Engineer: The target is a helix-turn-helix transcriptional regulator from Rothia kristinae, possibly just one domain of it.

Target sequence: MRTRAEVAKNVRAALGAARVSQAGAAKALGMSPGTFNRRVNGKTAFDVEELERLATFLDVPYSQLVEVTPR

Starting nanobody, numbered sequentially along the chain: QVQLQESGGGLVQAGGSLRLSCAASERDSSIYAMGWFRQGPGKEREFAAAINLYIGRTYYADSVKGRFTISRDNDKNTVYLQMNSLKPDDTAVYYCAAATVLPFVTPDSEEGVAYWGQGTQVTVSS

Backbone model:
Amino acid sequence: MRTRAEVAKNVRAALGAARVSQAGAAKALGMSPGTFNRRVNGKTAFDVEELERLATFLDVPYSQLVEVTPR
Amino acid sequence: QVQLQESGGGLVQAGGSLRLSCAASERDSSIYAMGWFRQGPGKEREFAAAINLYIGRTYYADSVKGRFTISRDNDKNTVYLQMNSLKPDDTAVYYCAAATVLPFVTPDSEEGVAYWGQGTQVTVSS
């Protein structure tokens, strides 16, 4: 499984748990809706700073966004 | 440019209550948190309370936890600080602050603050 796809899935899950729309998150991070959409759907990769800002914005650990949880 | 307008400060007896308000003149889409820092006589400015405007998470300094409650209106342009059980040590200038998202900079840090209010004086008499 690609790291990009895993990260995109983790970000979508964190947004859902926080009840934050993708549009709201894009706005808070100063990203265009199209760029954010490509990130969260795994079409392009989030960079490290974007993930750090997402972690801060959502008040979740950075590791939650970037790691695959063992079974 | 966002301007922050505080109101609600004043003189109150120990054990009393005050409610501070801070209204933003317009919404800056990059602002995700608002709150208050305070500076008492002869002290450095310190964090008091903040709220993440998107997720609703609140943050409090240990010194005010359980006595102060931060909240926001539905439009996310105004935040309120309900201050109960006030003590003389709460005497300070209270500054409204609005923050942007920076990596690893939590709402209790001045580092992320993009806009400051002018401050409102709260004086708690014995």

Analyst: Every structure and binding effect discussed here is a computational prediction, not a measurement.

Engineer: The first candidate swaps Y54K and P103A. The binder's Tyr54, in CDR2, lies against target Gly24, Ala28 and Phe57, and its Pro103, in CDR3, against target Glu49, Glu52 and Arg53. What happens?

Analyst: Predicted affinity decreases sharply, and no reliable pose emerges. Lysine probably suits that nonpolar patch poorly, and alanine may loosen the loop, but the effects can't be separated.

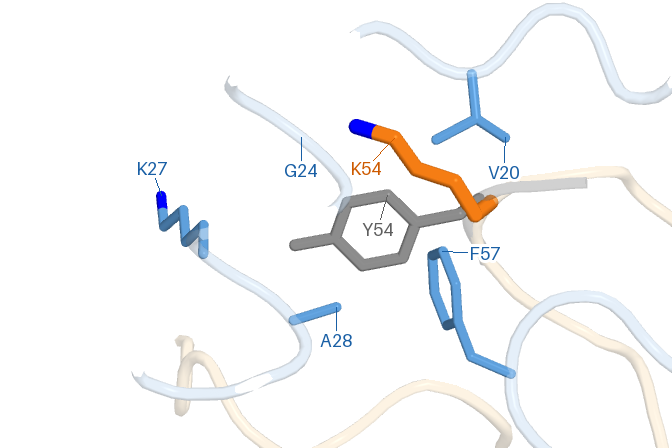
Y54K near target Gly24, Ala28 and Phe57, with the old side chain gray, the new one orange and target residues blue. These views use one predicted model apiece and draw its polar contacts as dashes; a bond that most other predictions lack is treated as absent in the text.

Engineer: What about S30G, Y54N, P103I and V105I? Besides Tyr54 and Pro103, that changes binder Ser30, which grazes target Lys27 and Ala28, and Val105, which grazes target Thr56.

Analyst: The modelled interaction gets much weaker, with no dependable placement. Small, polar asparagine may fail to cover the surface that tyrosine does.

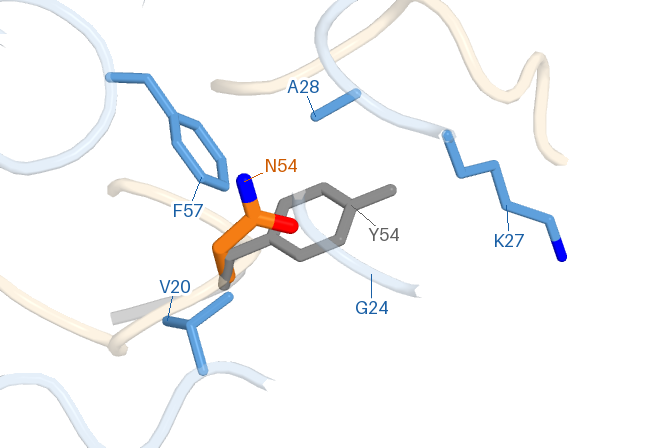
Y54N, laid onto the earlier pose, near target Gly24, Ala28 and Phe57.

Engineer: And Y32F with L102M? The binder's Tyr32, in CDR1, rests on target Phe57, while its Leu102 only brushes target Arg53 and Thr56.

Analyst: Predicted binding is greatly reduced and the pose becomes uncertain. Both swaps are conservative, so the missing hydroxyl or the more flexible methionine may matter more than the contacts suggest.

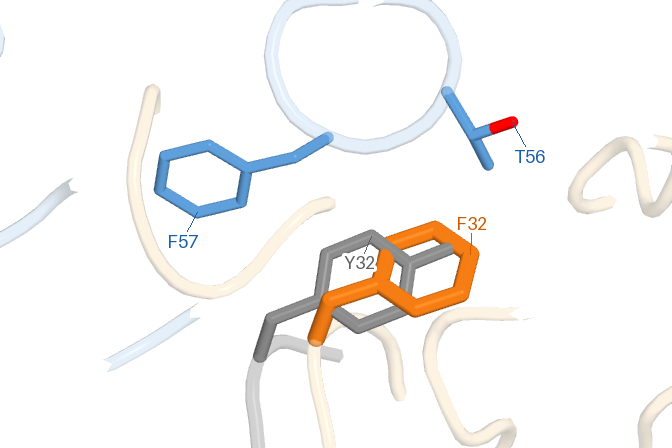
Y32F beside target Thr56 and Phe57.

Engineer: Take S29D, N52Y, Y59E and V101I. Binder Ser29 touches target Lys27, Asn52 hydrogen-bonds to the target's Phe57 backbone, and Tyr59 to target Asp59. Binder Val101 contacts target Leu29, Arg53 and Phe57, with a backbone hydrogen bond to Arg53.

Analyst: There is a large decrease in predicted affinity, and no trustworthy pose. Glutamate could repel target Asp59, and tyrosine may be too bulky to replace the asparagine.

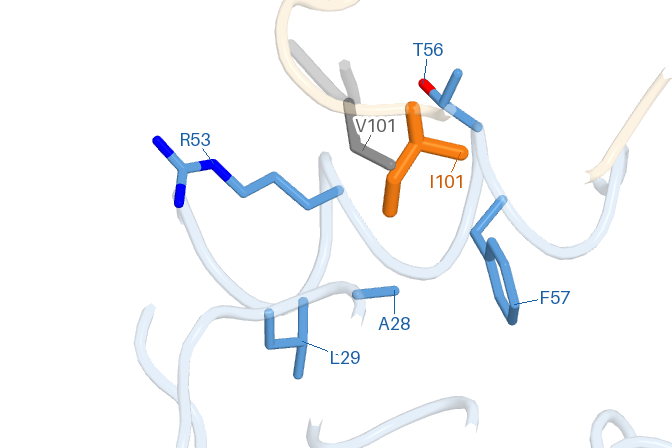
V101I among target Leu29, Arg53, Thr56 and Phe57.

Engineer: Now S29L, Y32E, Y59F and F104V. The old binder residues meet target Lys27, Phe57, Asp59 and Glu52 respectively, and Phe104 also makes a backbone hydrogen bond to target Thr56.

Analyst: The modelled interaction is far weaker, and the binder finds no clear position. Putting a charge against target Phe57 and removing the hydroxyl that bonds to Asp59 are both plausible costs.

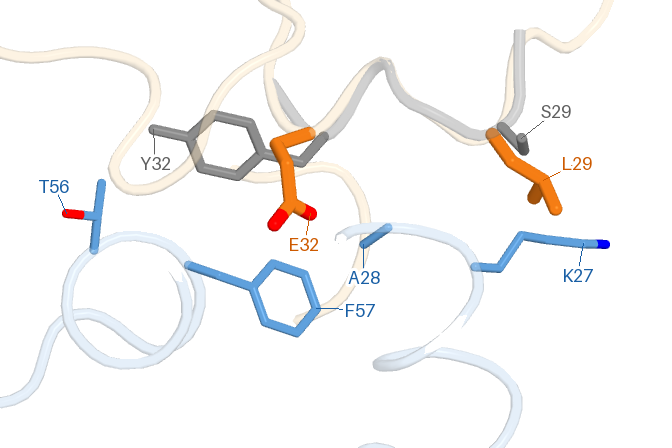
S29L and Y32E, laid onto the earlier pose, near target Lys27 and Phe57.

Engineer: How about I55W and P103R? Binder Ile55 leans on target Leu58, and Pro103 on target Glu49, Glu52 and Arg53.

Analyst: Predicted binding is heavily reduced, without a credible pose. Arginine might look suited to the glutamates, but it also approaches target Arg53 and gives up proline's rigidity. Tryptophan may add crowding.

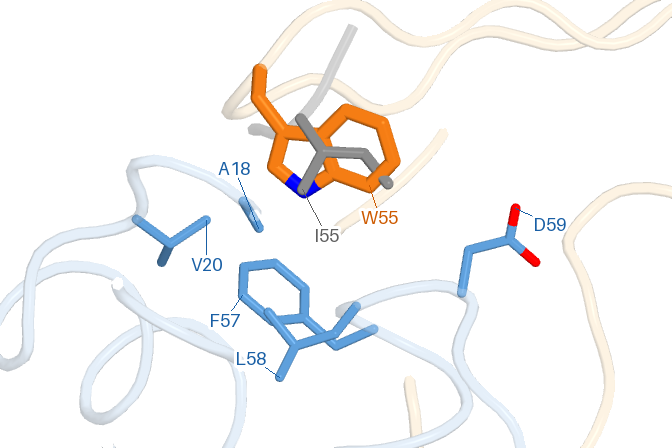
I55W near target Ala18, Val20 and Leu58.

Engineer: Then R57K and A99L? The binder's Arg57 forms a salt bridge with target Asp59, and its Ala99 has no lasting target contact.

Analyst: Predicted affinity increases, and this candidate becomes the running best. Lys57 keeps the salt bridge, Leu99 stays off the target, and binder Tyr59 loses its hydrogen bond. The contacts don't explain the gain, though leucine might support CDR3 from within.

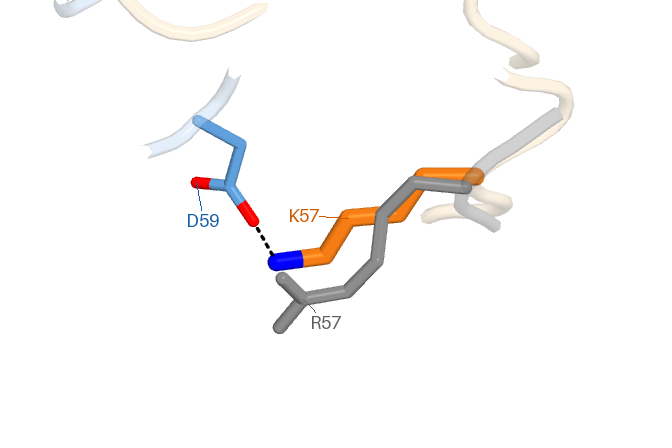
R57K beside target Asp59.

Engineer: On that background, what do S29D and L102W do? Binder Ser29 sits against target Lys27, and Leu102 skims target Arg53 and Thr56.

Analyst: The modelled interaction gets weaker, so neither is kept. Asp29 forms a salt bridge with target Lys27 and the binder's Tyr59 bond returns, while Trp102 still makes only glancing contact. An exposed salt bridge may barely repay the cost of shedding water, but the cause of the loss is unclear.

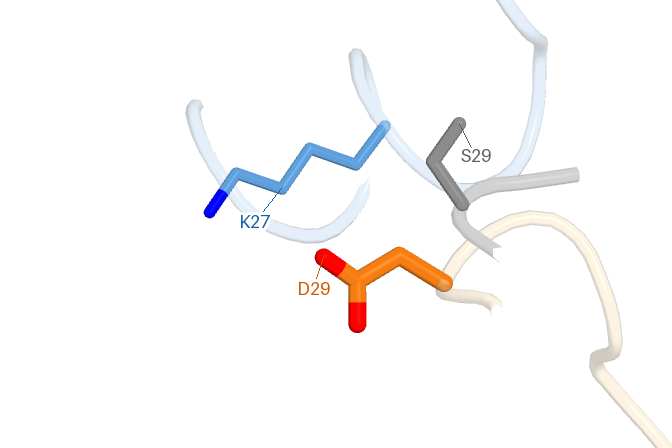
S29D beside target Lys27.

Engineer: Consider S29R, N52P, Y54G and V101T. Binder Ser29 meets target Lys27, Asn52 bonds to the target's Phe57 backbone, Tyr54 covers target Gly24, Ala28 and Phe57, and Val101 contacts target Arg53, Thr56 and Phe57.

Analyst: Predicted affinity decreases steeply, with no convincing pose. Proline cannot donate a hydrogen bond and glycine has no side chain to pack, so CDR2 probably loses much of its grip.

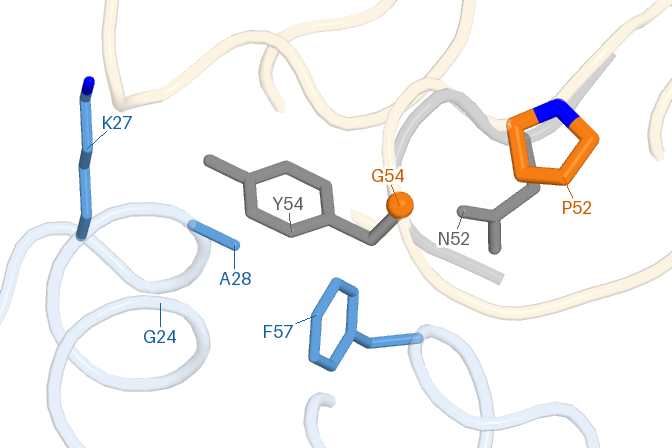
Y54G and N52P, laid onto the earlier pose, near target Gly24, Ala28 and Phe57.

Engineer: What about Y32F with V101Y? Both binder residues touch target Phe57, and Val101 also meets target Arg53 and Thr56.

Analyst: Predicted binding is much reduced, and the pose is unresolved. Tyrosine may be too large for valine's space, although Y32F has now been part of another such loss.

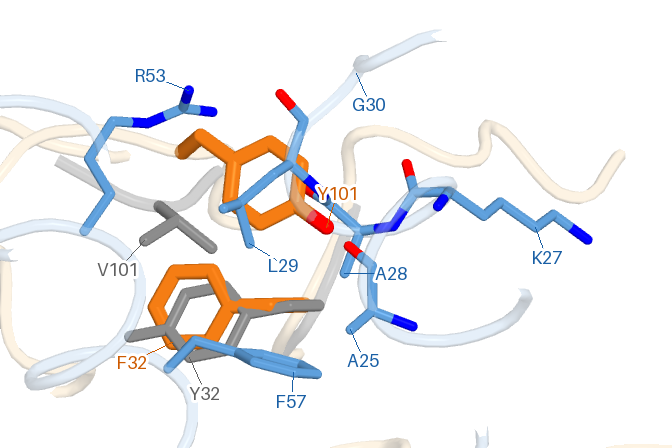
V101Y and Y32F, laid onto the earlier pose, near target Ala28, Arg53 and Phe57.

Engineer: And V101P with F104G? Binder Val101 has its backbone bond to target Arg53, while Phe104 lies on target Glu52 and bonds through its backbone to Thr56.

Analyst: The modelled interaction gets far weaker. Pro101 preserves valine's contacts, but Gly104 only grazes target Thr56. New hydrogen bonds from binder Leu102 to target Thr56 and binder Tyr59 to target Asp59 don't compensate. Losing the ring or loosening the loop may be the cost in this background.

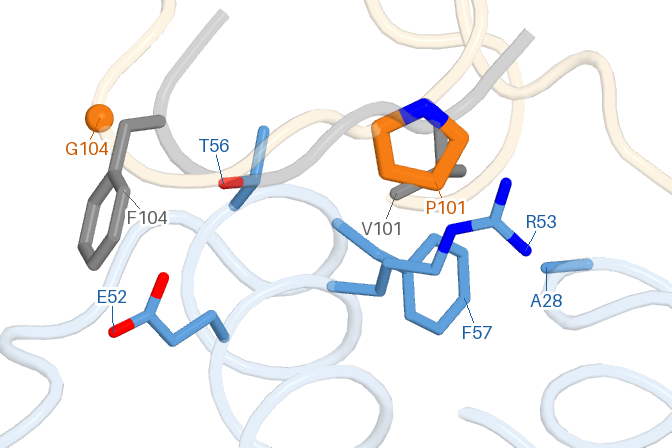
V101P and F104G near target Glu52, Arg53, Thr56 and Phe57.

Engineer: Next are S29P and S30T in CDR1. Binder Ser29 touches target Lys27, and Ser30 brushes target Lys27 and Ala28.

Analyst: Predicted binding is improved, and both swaps join the running best. They keep the serines' contacts, and binder Tyr59 regains its bond to target Asp59. Proline and branched threonine restrict the backbone, so they may hold CDR1 in a useful shape.

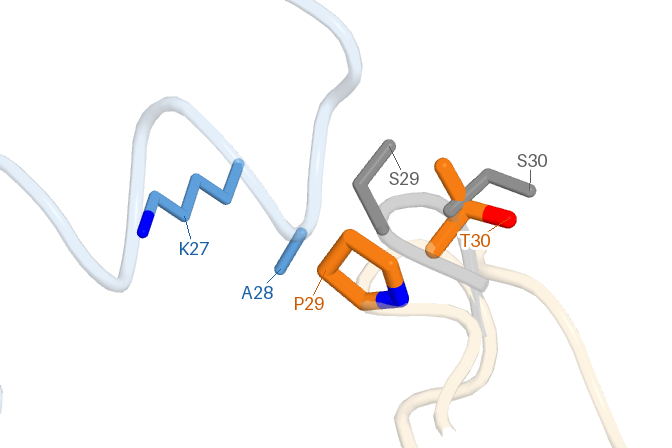
S29P and S30T beside target Lys27 and Ala28.

Engineer: Take T100V, V101P, T106P and E111K, all in CDR3. Of these binder residues, only Val101 steadily contacts the target, at Arg53, Thr56 and Phe57.

Analyst: Predicted affinity increases, making this the running best. Pro101 keeps the backbone bond to target Arg53, presumably through its carbonyl, and packs against Thr56 and Phe57. The other new residues stay off the target, while binder Tyr32 gains packing and Leu102 a backbone bond, both with target Thr56. A stiffer loop could explain it, though no single swap can take the credit.

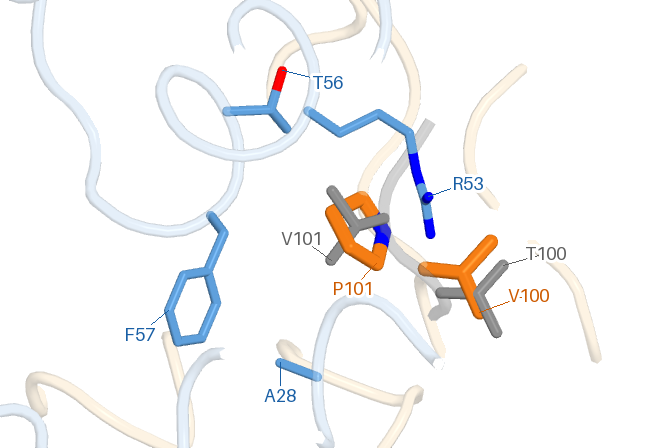
V101P and T100V near target Arg53, Thr56 and Phe57.

Engineer: What of L99F and F104G? Binder Leu99 is away from the target, and Phe104 now lies against target Glu52 and Tyr62.

Analyst: Predicted binding is essentially unchanged, and the running best stays. Phe99 makes no steady contact, and Gly104 just skims target Glu52 and Thr56. So the ring at 104 is not always needed. Perhaps this loop tolerates glycine better, or Phe99 offsets a loss.

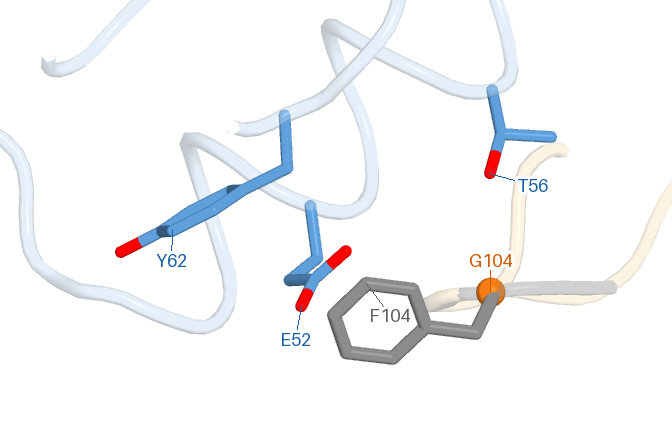
F104G near target Glu52, Thr56 and Tyr62.

Engineer: Now P29W, P101M, P103Y and F104Y. Binder Pro29 meets target Lys27, Pro101 meets target Arg53, Thr56 and Phe57, Pro103 meets target Glu52 and Arg53, and Phe104 meets target Glu52 and Tyr62.

Analyst: The modelled interaction gets much weaker. Trp29 keeps its contact, Met101 reaches target Ala28 but loses the Arg53 backbone bond, Tyr103 leaves the target, and Tyr104 trades Tyr62 for Arg53. Binder Ile55 gains target Leu58, but Leu102's backbone bond goes, as does packing of Tyr54 on Gly24 and Lys57 on Asp59. Replacing the CDR3 prolines probably unseats the loop.

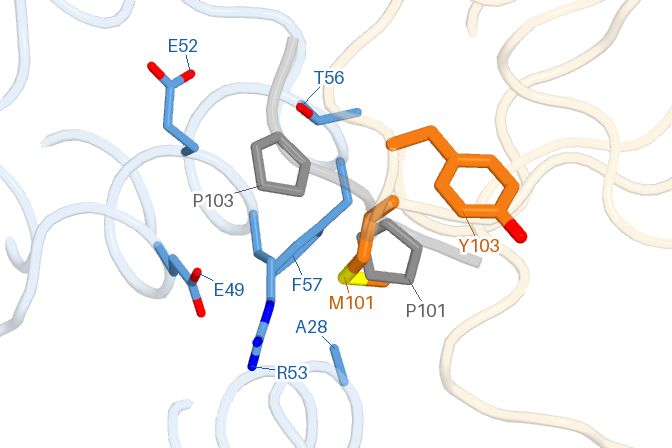
P101M and P103Y near target Glu52, Arg53, Thr56 and Phe57.

Engineer: How about P29Y, Y32L, N52M and Y54F? Binder Pro29 touches target Lys27, while Tyr32, Asn52 and Tyr54 all converge on target Phe57.

Analyst: A large decrease in predicted affinity follows, with no reliable placement. Methionine cannot reproduce asparagine's side-chain hydrogen bond, and hydrophobicity alone seems insufficient around target Phe57.

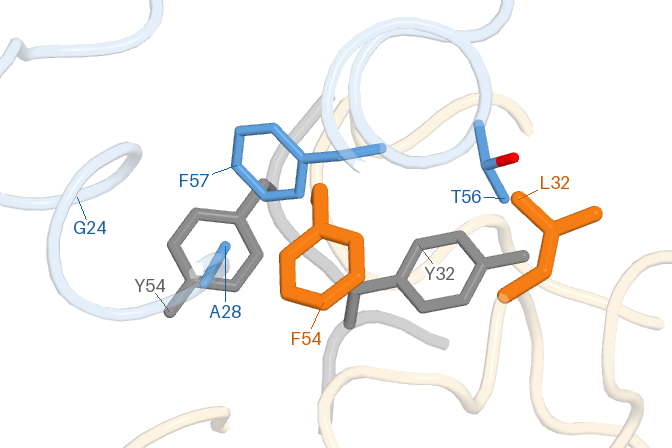
Y54F and Y32L near target Gly24, Ala28, Thr56 and Phe57.

Engineer: And Y32N with P103R? Binder Tyr32 rests on target Thr56 and Phe57, and Pro103 on target Glu52 and Arg53.

Analyst: Predicted binding is severely reduced, and the pose is in doubt. Asparagine offers less packing surface, and arginine may again cost the loop its shape.

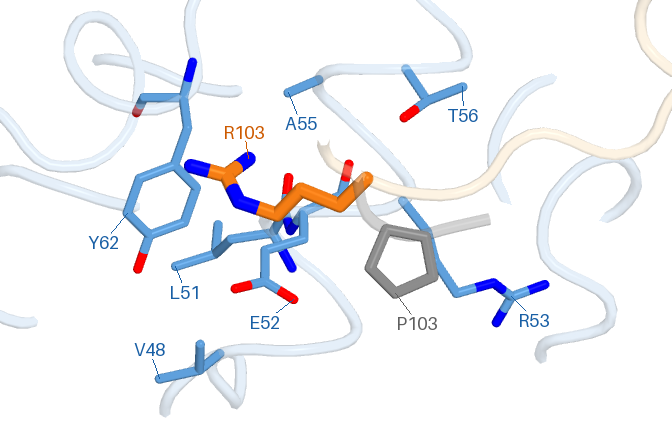
P103R, laid onto the earlier pose, near target Glu52, Arg53 and Thr56.

Engineer: What about Y32Q and Y54F? These binder tyrosines share target Phe57, with Tyr32 also on target Thr56 and Tyr54 on target Gly24 and Ala28.

Analyst: The modelled interaction is far weaker, with no settled pose. Glutamine removes one ring and phenylalanine the other's hydroxyl, and either could be responsible.

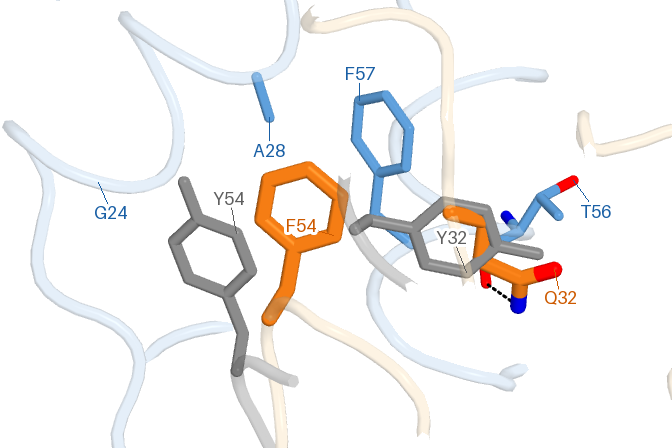
Y54F and Y32Q near target Gly24, Ala28, Thr56 and Phe57.

Engineer: Then P29W and Y59H? Binder Pro29 touches target Lys27, and Tyr59 packs against and hydrogen-bonds to target Asp59.

Analyst: Predicted affinity holds about level, so the running best is retained. Trp29 still touches Lys27, His59 keeps the hydrogen bond, and binder Ile55 gains target Ala18, Val20 and Leu58. Both swapped positions appear to tolerate alternatives, and the extra packing brings no net benefit.

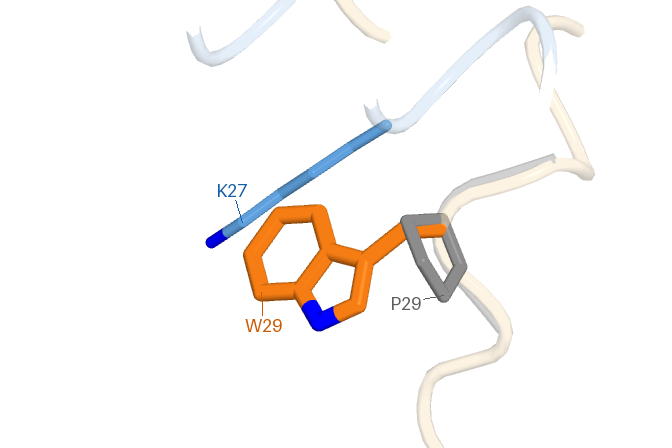
P29W beside target Lys27.

Engineer: Which design is best overall?

Analyst: The one carrying S29P, S30T, R57K, A99L, T100V, V101P, T106P and E111K. Its predicted binding is greatly improved over the start, and its modelled interface is confident.

Final sequence: QVQLQESGGGLVQAGGSLRLSCAASERDPTIYAMGWFRQGPGKEREFAAAINLYIGKTYYADSVKGRFTISRDNDKNTVYLQMNSLKPDDTAVYYCAALVPLPFVPPDSEKGVAYWGQGTQVTVSS

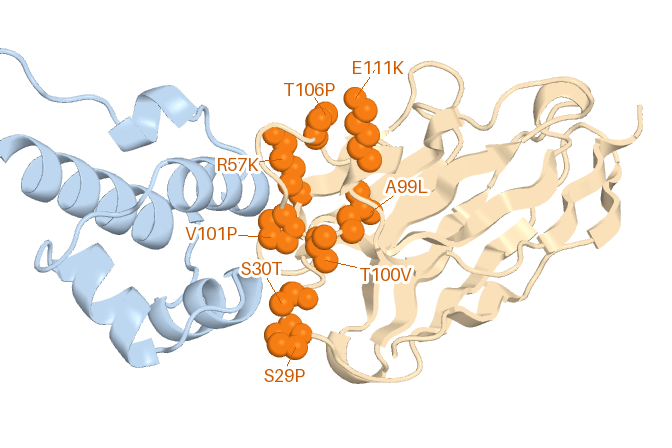
The final complex, with the target pale blue, the binder pale orange and side chains that differ from the start as orange spheres.

Engineer: What does this target want from a binder?

Analyst: The predictions favor surrounding target Phe57 with binder Tyr32, Tyr54 and compact Pro101, while Asn52 bonds to its backbone. At target Asp59, they favor a positive side chain at binder position 57 and a hydrogen-bond donor, tyrosine or histidine, at 59.

Along the target helix bearing Glu52, Arg53 and Thr56, they favor a CDR3 with prolines at 101 and 103 and backbone bonds from 101 and 102. Binder positions 29 and 104 can vary in some backgrounds. The predicted gains come with swaps that add little direct contact and may instead shape the loops.

They argue against replacing binder Tyr32, Asn52, Tyr54 or Pro103, or putting a long or bulky side chain at 101. Every such candidate shows a large predicted loss, though always alongside other swaps. An added salt bridge or extra packing is no guarantee of higher predicted affinity.